# Fitting a nanobody to the helical face of an MmcQ/YjbR protein

The site on this bacterial MmcQ/YjbR family DNA-binding protein posed a mixed chemical problem. Its helices presented nonpolar side chains alongside acids, amides and an arginine, so a binder had to cover the greasy surface while leaving polar groups paired or exposed to water. All structures and binding effects described here were computed, not measured.

Target sequence: MTLDGFRRMALGLPEVTEEAHMGHPDFRVRGKIFATLCAPSAEWGMVKLTPEQQDAFVDSAPAVFTPVKGGWGRGGATNVRLRAATARILRPALMTAWSNAAPRSLTAAAGPSTRRPSRSRNRQ

Starting nanobody: QVQLVESGGGSVQAGGSLRLSCAASGNVSSLWVMGWFRQGPGKEREGVASIFLFISYAYYTDSVKGRFTISQDNAKNTIYLQMNSLKPEDTAMYFCAGSVGGNYKWSDVSSYDYWGRGTQVTVSS

A model of the two together, with the target as the first chain:
Amino acid sequence: MTLDGFRRMALGLPEVTEEAHMGHPDFRVRGKIFATLCAPSAEWGMVKLTPEQQDAFVDSAPAVFTPVKGGWGRGGATNVRLRAATARILRPALMTAWSNAAPRSLTAAAGPSTRRPSRSRNRQ
Amino acid sequence: QVQLVESGGGSVQAGGSLRLSCAASGNVSSLWVMGWFRQGPGKEREGVASIFLFISYAYYTDSVKGRFTISQDNAKNTIYLQMNSLKPEDTAMYFCAGSVGGNYKWSDVSSYDYWGRGTQVTVSS
Repeated sequence: MTLDGFRRMALGLPEVTEEAHMGHPDFRVRGKIFATLCAPSAEWGMVKLTPEQQDAFVDSAPAVFTPVKGGWGRGGATNVRLRAATARILRPALMTAWSNAAPRSLTAAAGPSTRRPSRSRNRQ
Repeated sequence: QVQLVESGGGSVQAGGSLRLSCAASGNVSSLWVMGWFRQGPGKEREGVASIFLFISYAYYTDSVKGRFTISQDNAKNTIYLQMNSLKPEDTAMYFCAGSVGGNYKWSDVSSYDYWGRGTQVTVSS
């Protein structure tokens, strides 16, 4: 996945705006940041997940998703290795992060685009 | 508006199996998570298993790991709970629940927006 690919995917979500913070693009819905790019470098993105969602994505694609260091990571902030990410893997993560920041009226109206599971994965 | 209807409850001897079903109707495309809760006599409702529908990822409470399996059938808008090696402690009213929000805790009742009426599971020793 390229920087531009990540950016286009984030901006394709309902009511998303892009801002810059200290040279790093961030993506917001209704003023709340749900994703960033270029931190620490152009090889990385970040998505704001809950800790339980982070477990799901890290377990599903550990080559792509790793927790941010320290308390931010324990809170669910998750690094995305862009070179390892595909649209199939990244789109669910971006939509999930977006749904955490968006008001419930918006998430209820938008919903997941299509509920076609790409691959079933059950873990106990 | 989403409606959830459970089925498959009943009575079974300890060590037996049951499969619960929960069919969702209405605005089903709004659901991010579906799950199973249970309430035994005099107890609070507790999370049993939930599935993050978007990526088909399952969460389980410790007491059912290895015995219960949650799954989904997207074509039927239905989730299942396969319950194997049933114990008398599993006796409860089982409820299906659904969440329209992404900011959830899978086992927290307050994270869920829609609830079924419940189906009784009774496990005799």

In the starting model, binder Trp32 of CDR1 and Phe52, Phe54 and Ile55 of CDR2 covered a patch that included target Ala56, Phe57, Pro92, Met95 and Thr96. CDR3 met the more polar target residues Glu52, Gln53, Asn100 and Arg104, the last through a salt bridge from binder Asp113.

## CDR1 and CDR2 around the nonpolar patch

Trial 1, V28I/L53S/Y59H, ranked worse than the start. Binder Val28 and Leu53 had made no lasting target contact, whereas Tyr59 had rested against target Glu52 and hydrogen-bonded to its backbone. A shorter histidine might not have reached as far, but the variant could not be placed reliably.

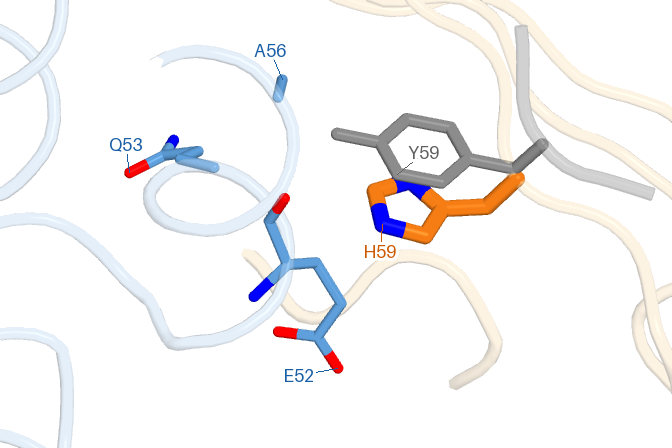
Y59H near target Glu52, Gln53 and Ala56, with the old side chain gray, the new one orange and target residues blue. These views use one predicted model apiece and draw its polar contacts as dashes; a bond that most other predictions lack is treated as absent in the text.

Trial 2, V28R/L31I/Y57F, gave a predicted loss. Binder Leu31 had only grazed target Pro112, while Tyr57 had lain against target Ala56, Asp59 and Arg123 and hydrogen-bonded to Asp59. Phenylalanine lacked the hydroxyl for that bond, though the accompanying edits and an uncertain binding geometry left the cause open.

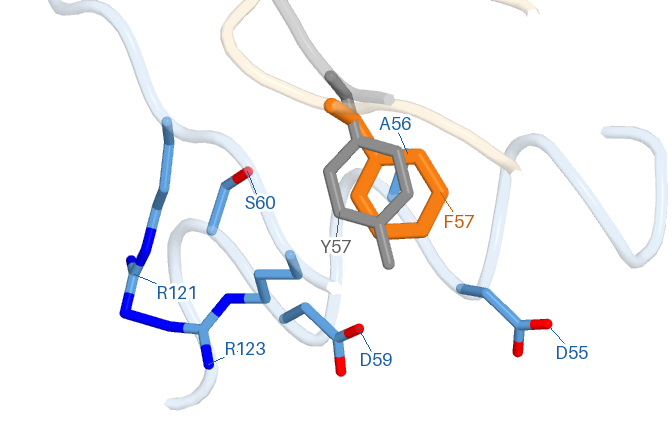
Y57F overlaid on the earlier pose, near target Ala56, Asp59 and Arg123.

In trial 3, S30P was predicted to diminish binding. Binder Ser30 had lightly brushed target Ala108, Gly111 and Pro112. No dependable complex emerged, perhaps because proline restricted the backbone of CDR1.

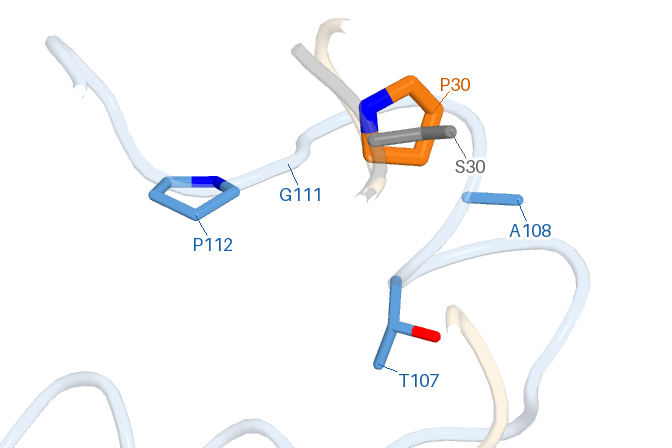
S30P overlaid on the earlier pose, near target Ala108, Gly111 and Pro112.

Trial 4, S29D/F52L/W106F, was predicted to destabilize the complex. Binder Ser29 had been peripheral, but Phe52 had covered target Phe57 and Thr96, and Trp106 had leaned on target Glu52. Shrinking both aromatics may have cost packing, although the new contacts were unresolved.

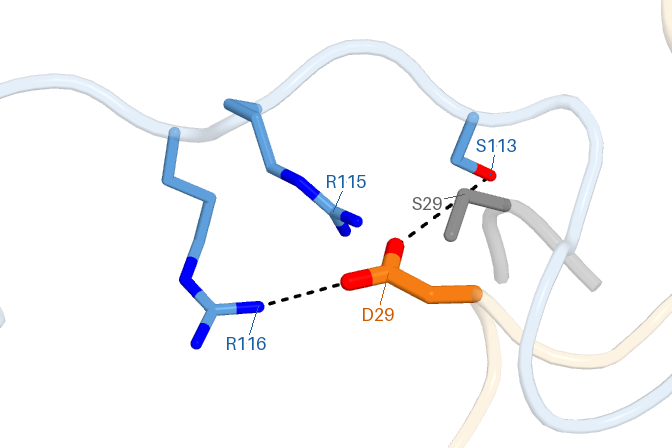
S29D near target Ser113, Arg115 and Arg116.

## CDR3 and the polar margins

Trial 5, V100D/G101N/W106Y, ranked worse. Binder Val100 had touched target Ala108 and made a backbone hydrogen bond to Thr107, with binder Gly101 just within reach of the target. Adding charge and removing a flexible glycine could have disturbed this stretch, but no trustworthy pose separated those effects from the edit at 106.

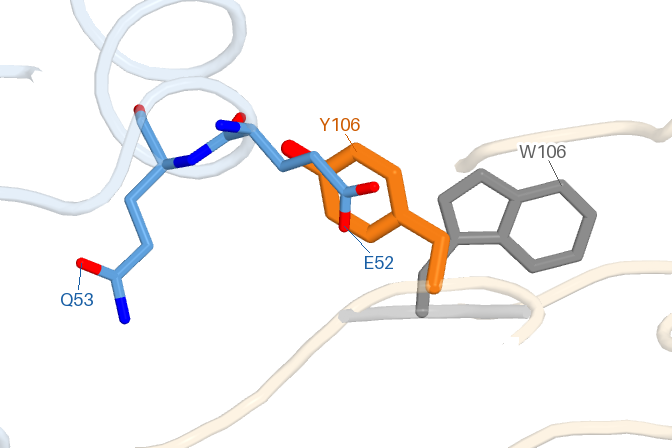
W106Y overlaid on the earlier pose, near target Glu52 and Gln53.

For trial 6, V28P/I55A/S99Y, the result was a predicted loss. Binder Ile55 had sat against target Ala56 and Phe57, and binder Ser99 had hydrogen-bonded to target Arg104. Alanine offered less nonpolar surface and tyrosine needed more room, both tentative explanations because the variant's placement was unclear.

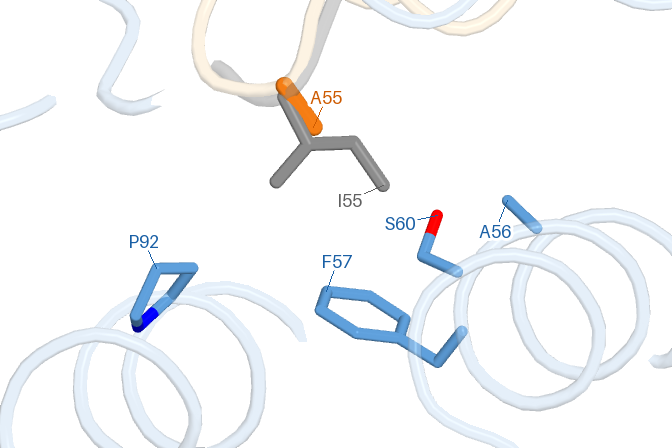
I55A overlaid on the earlier pose, near target Ala56, Phe57 and Pro92.

Trial 7, S56V in CDR2, ranked worse, leaving the start as the best design so far. Binder Ser56 had shared a backbone-to-backbone hydrogen bond with target Arg121. Valine could in principle have kept it, and without a reliable structure the contacts did not explain the loss.

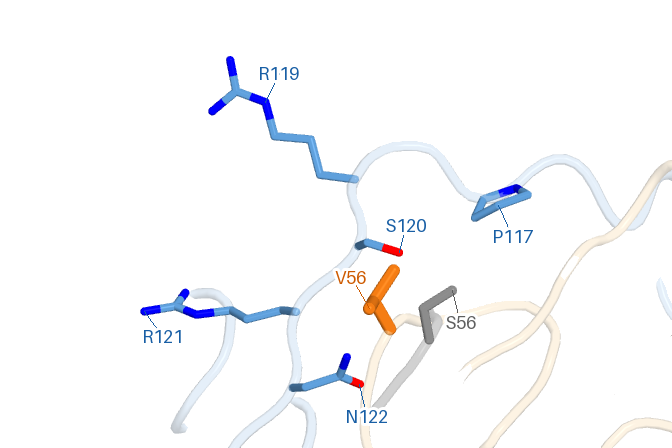
S56V overlaid on the earlier pose, near target Ser120, Arg121 and Asn122.

Trial 8, Y104W, was predicted to boost binding and was carried forward. Like the tyrosine, binder Trp104 lay against target Gln53, where its larger ring plausibly covered the side chain more fully. Elsewhere, binder Phe52 gained contact with target Ala56, while binder Val100 lost its hold on target Thr107 and Ala108.

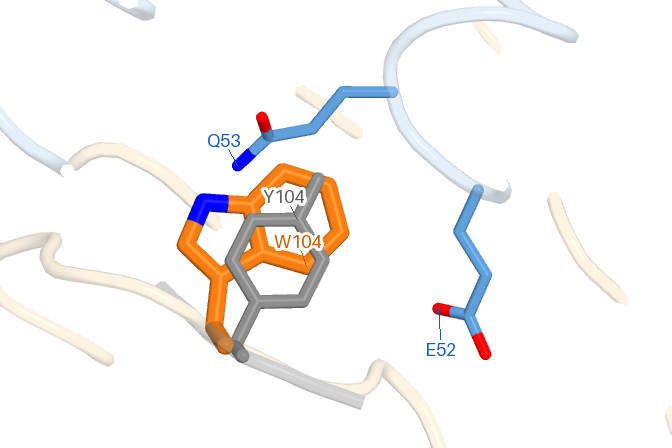
Y104W near target Glu52 and Gln53.

## The helical face and its Glu52 edge

Trial 9, F54Q/N103L/D113W, ranked far worse than the Y104W design. Binder Phe54 had covered target Pro92, Met95 and Pro112, and binder Asn103 had hydrogen-bonded to the backbone of target Asn100. The edits put a polar group at a nonpolar contact, removed the asparagine amide and took away the charge paired with target Arg104. Any of these might have mattered, and no convincing pose was found.

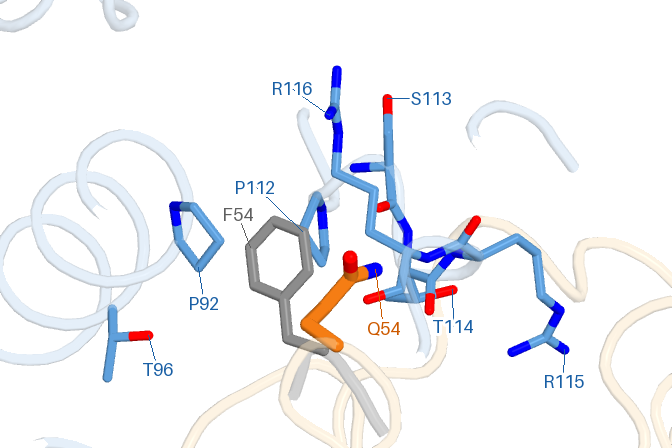
F54Q overlaid on the earlier pose, near target Pro92, Thr96 and Pro112.

In trial 10, W106I gave a large predicted loss. Binder Trp106 had hydrogen-bonded to target Glu52 through its backbone, which isoleucine could also have done. The variant's geometry was uncertain, and the loss went unexplained.

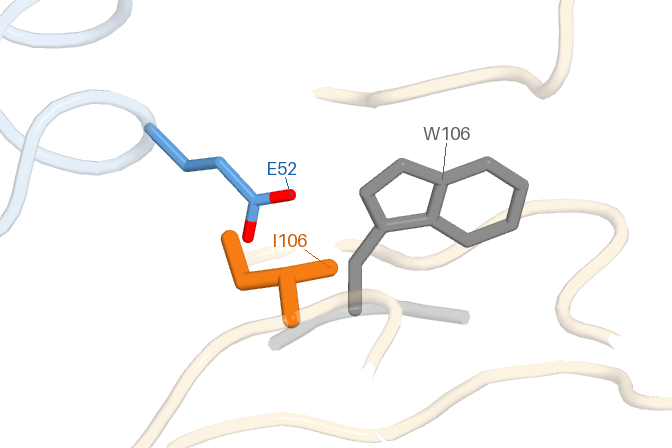
W106I beside target Glu52.

Trial 11, W32F/Y57H/W106I, ranked far better and became the best design so far. Binder Phe32 kept the contacts with target Met95, Thr96 and Ser99 but released Pro112, as did binder Phe54. Binder His57 stayed against target Ala56 and Asp59 without the former hydrogen bond, while Ile106 kept the backbone bond to target Glu52 and added packing there. Hydrogen bonds also formed from binder Asn27, Ser99 and Val100 to target Ala108, Arg104 and Thr107, respectively.

Because W106I alone had been a large loss, its effect evidently depended on its companions. Smaller rings at 32 and 57 may have let the loops settle differently, but neither edit was tested alone.

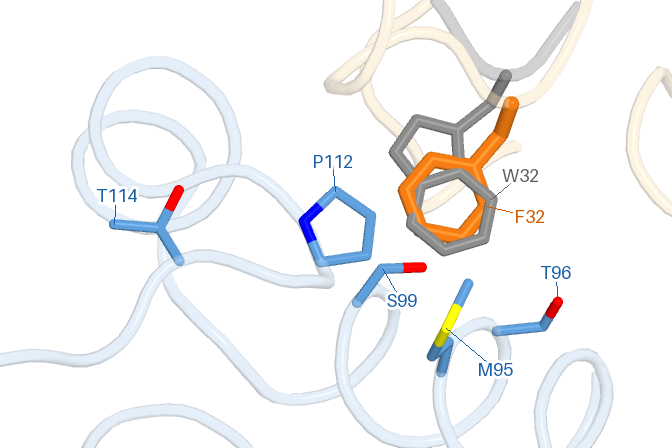
W32F near target Met95, Thr96, Ser99 and Pro112.

Trial 12, F32W/F54V/Y59T, was predicted to destabilize the complex greatly. Binder Trp32 regained target Pro112, binder Val54 traded target Met95 for Pro112, and binder Thr59 lost the tyrosine's bond to target Glu52. The hydrogen bonds from binder Asn27 and Ser99 disappeared too, although His57 gained one to target Asp59. The restored bulk at 32 and the shorter reach at 54 and 59 were all possible causes.

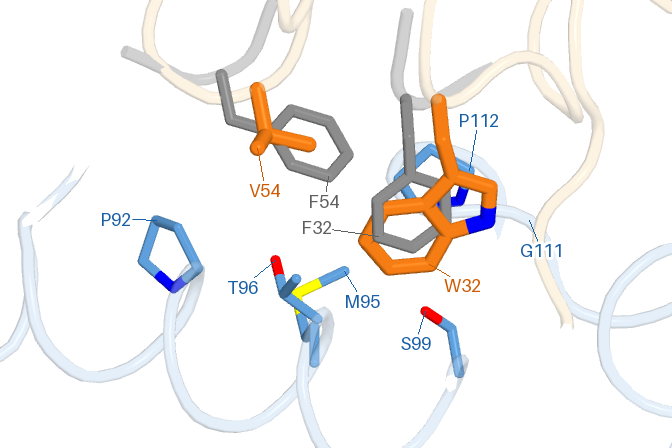
F32W/F54V near target Pro92, Met95, Thr96 and Pro112.

## Around Pro92, Arg104 and the Pro112 loop

Trial 13, F54V/G101R/I106F, produced a large predicted loss. Binder Val54 retained only target Pro92, and binder Phe106 kept the backbone bond to target Glu52 without the packing. Where binder Gly101 had made a backbone hydrogen bond to target Arg104, Arg101 pressed a second positive charge against it, suggesting repulsion. Binder Ser99 also lost its bond to that arginine.

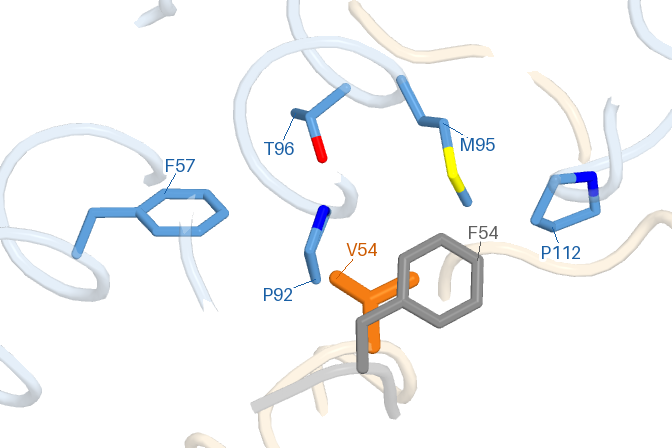
F54V near target Phe57, Pro92 and Met95.

Trial 14, S99R/G102E/Y114N, ranked far worse. Binder Ser99 had hydrogen-bonded to target Arg104, the backbone of binder Gly102 had bonded to target Ser99, and binder Tyr114 had skimmed target Ala108. Repulsion between arginines or crowding at the former glycine seemed plausible, but the modelled complex was too uncertain to show either.

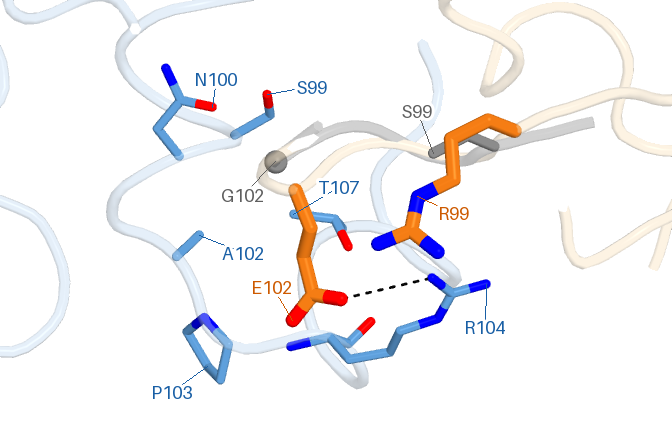
G102E/S99R near target Ser99, Asn100 and Arg104.

Trial 15, F54L/S99I/V109P, was predicted to stabilize the complex, and all three edits were kept. Binder Leu54 contacted target Pro92 and Pro112, giving up Met95. Binder Ile99 lost the serine's hydrogen bond and only grazed target Arg104, while Pro109, like the valine before it, made no persistent target contact. Binder Ser30, Ile55 and Tyr59 gained packing against target Ala108, Pro92 and Glu52, respectively. That broader packing may have outweighed the lost hydrogen bonds, though no single edit could be credited.

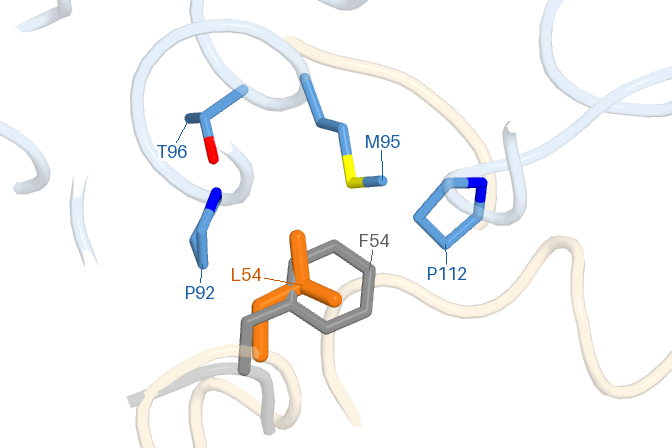
F54L near target Pro92, Met95 and Pro112.

Trial 16, S29A, left the ranking essentially unchanged and was not kept. Binder Ser29 had made only glancing contact with target Gly111, Pro112 and Ser113, and alanine still brushed the first two. The hydroxyl apparently contributed little.

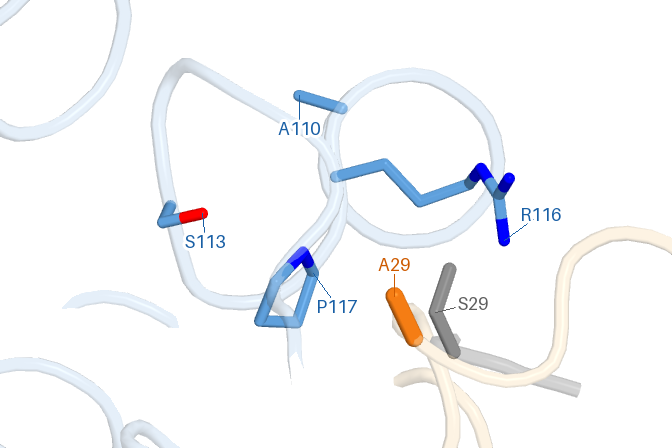
S29A near target Ala110, Ser113 and Arg116.

## The interface as a whole

The best design overall came from trial 15. It carried W32F/F54L/Y57H/S99I/Y104W/W106I/V109P, ranked far better than the start and had a confidently predicted interface.

Final nanobody: QVQLVESGGGSVQAGGSLRLSCAASGNVSSLFVMGWFRQGPGKEREGVASIFLLISHAYYTDSVKGRFTISQDNAKNTIYLQMNSLKPEDTAMYFCAGIVGGNWKISDPSSYDYWGRGTQVTVSS

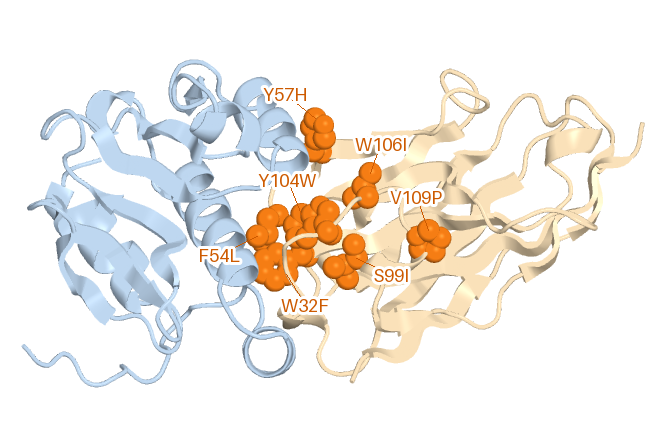
The whole final complex, with the target pale blue, the binder pale orange and side chains that differ from the start as orange spheres.

The predictions favored a nonpolar cluster of binder Phe32, Phe52, Leu54 and Ile55 over target Ala56, Phe57, Pro92, Thr96, Ser99 and Pro112. Alongside it, they favored binder His57 against target Asp59, a large aromatic at binder 104 against target Gln53, and binder Tyr59 and Ile106 against target Glu52, the isoleucine only in company with Phe32 and His57. On the polar side, the best models kept glycines at binder 101 and 102, an amide at 103 for target Asn100, and an acid at 113 for target Arg104.

The predictions disfavored proline at binder 30 and valine at 56, each tested alone. Less certainly, since these edits came in groups, they argued against valine or glutamine at 54, shorter side chains at 59, and arginine at 99 or 101 beside target Arg104.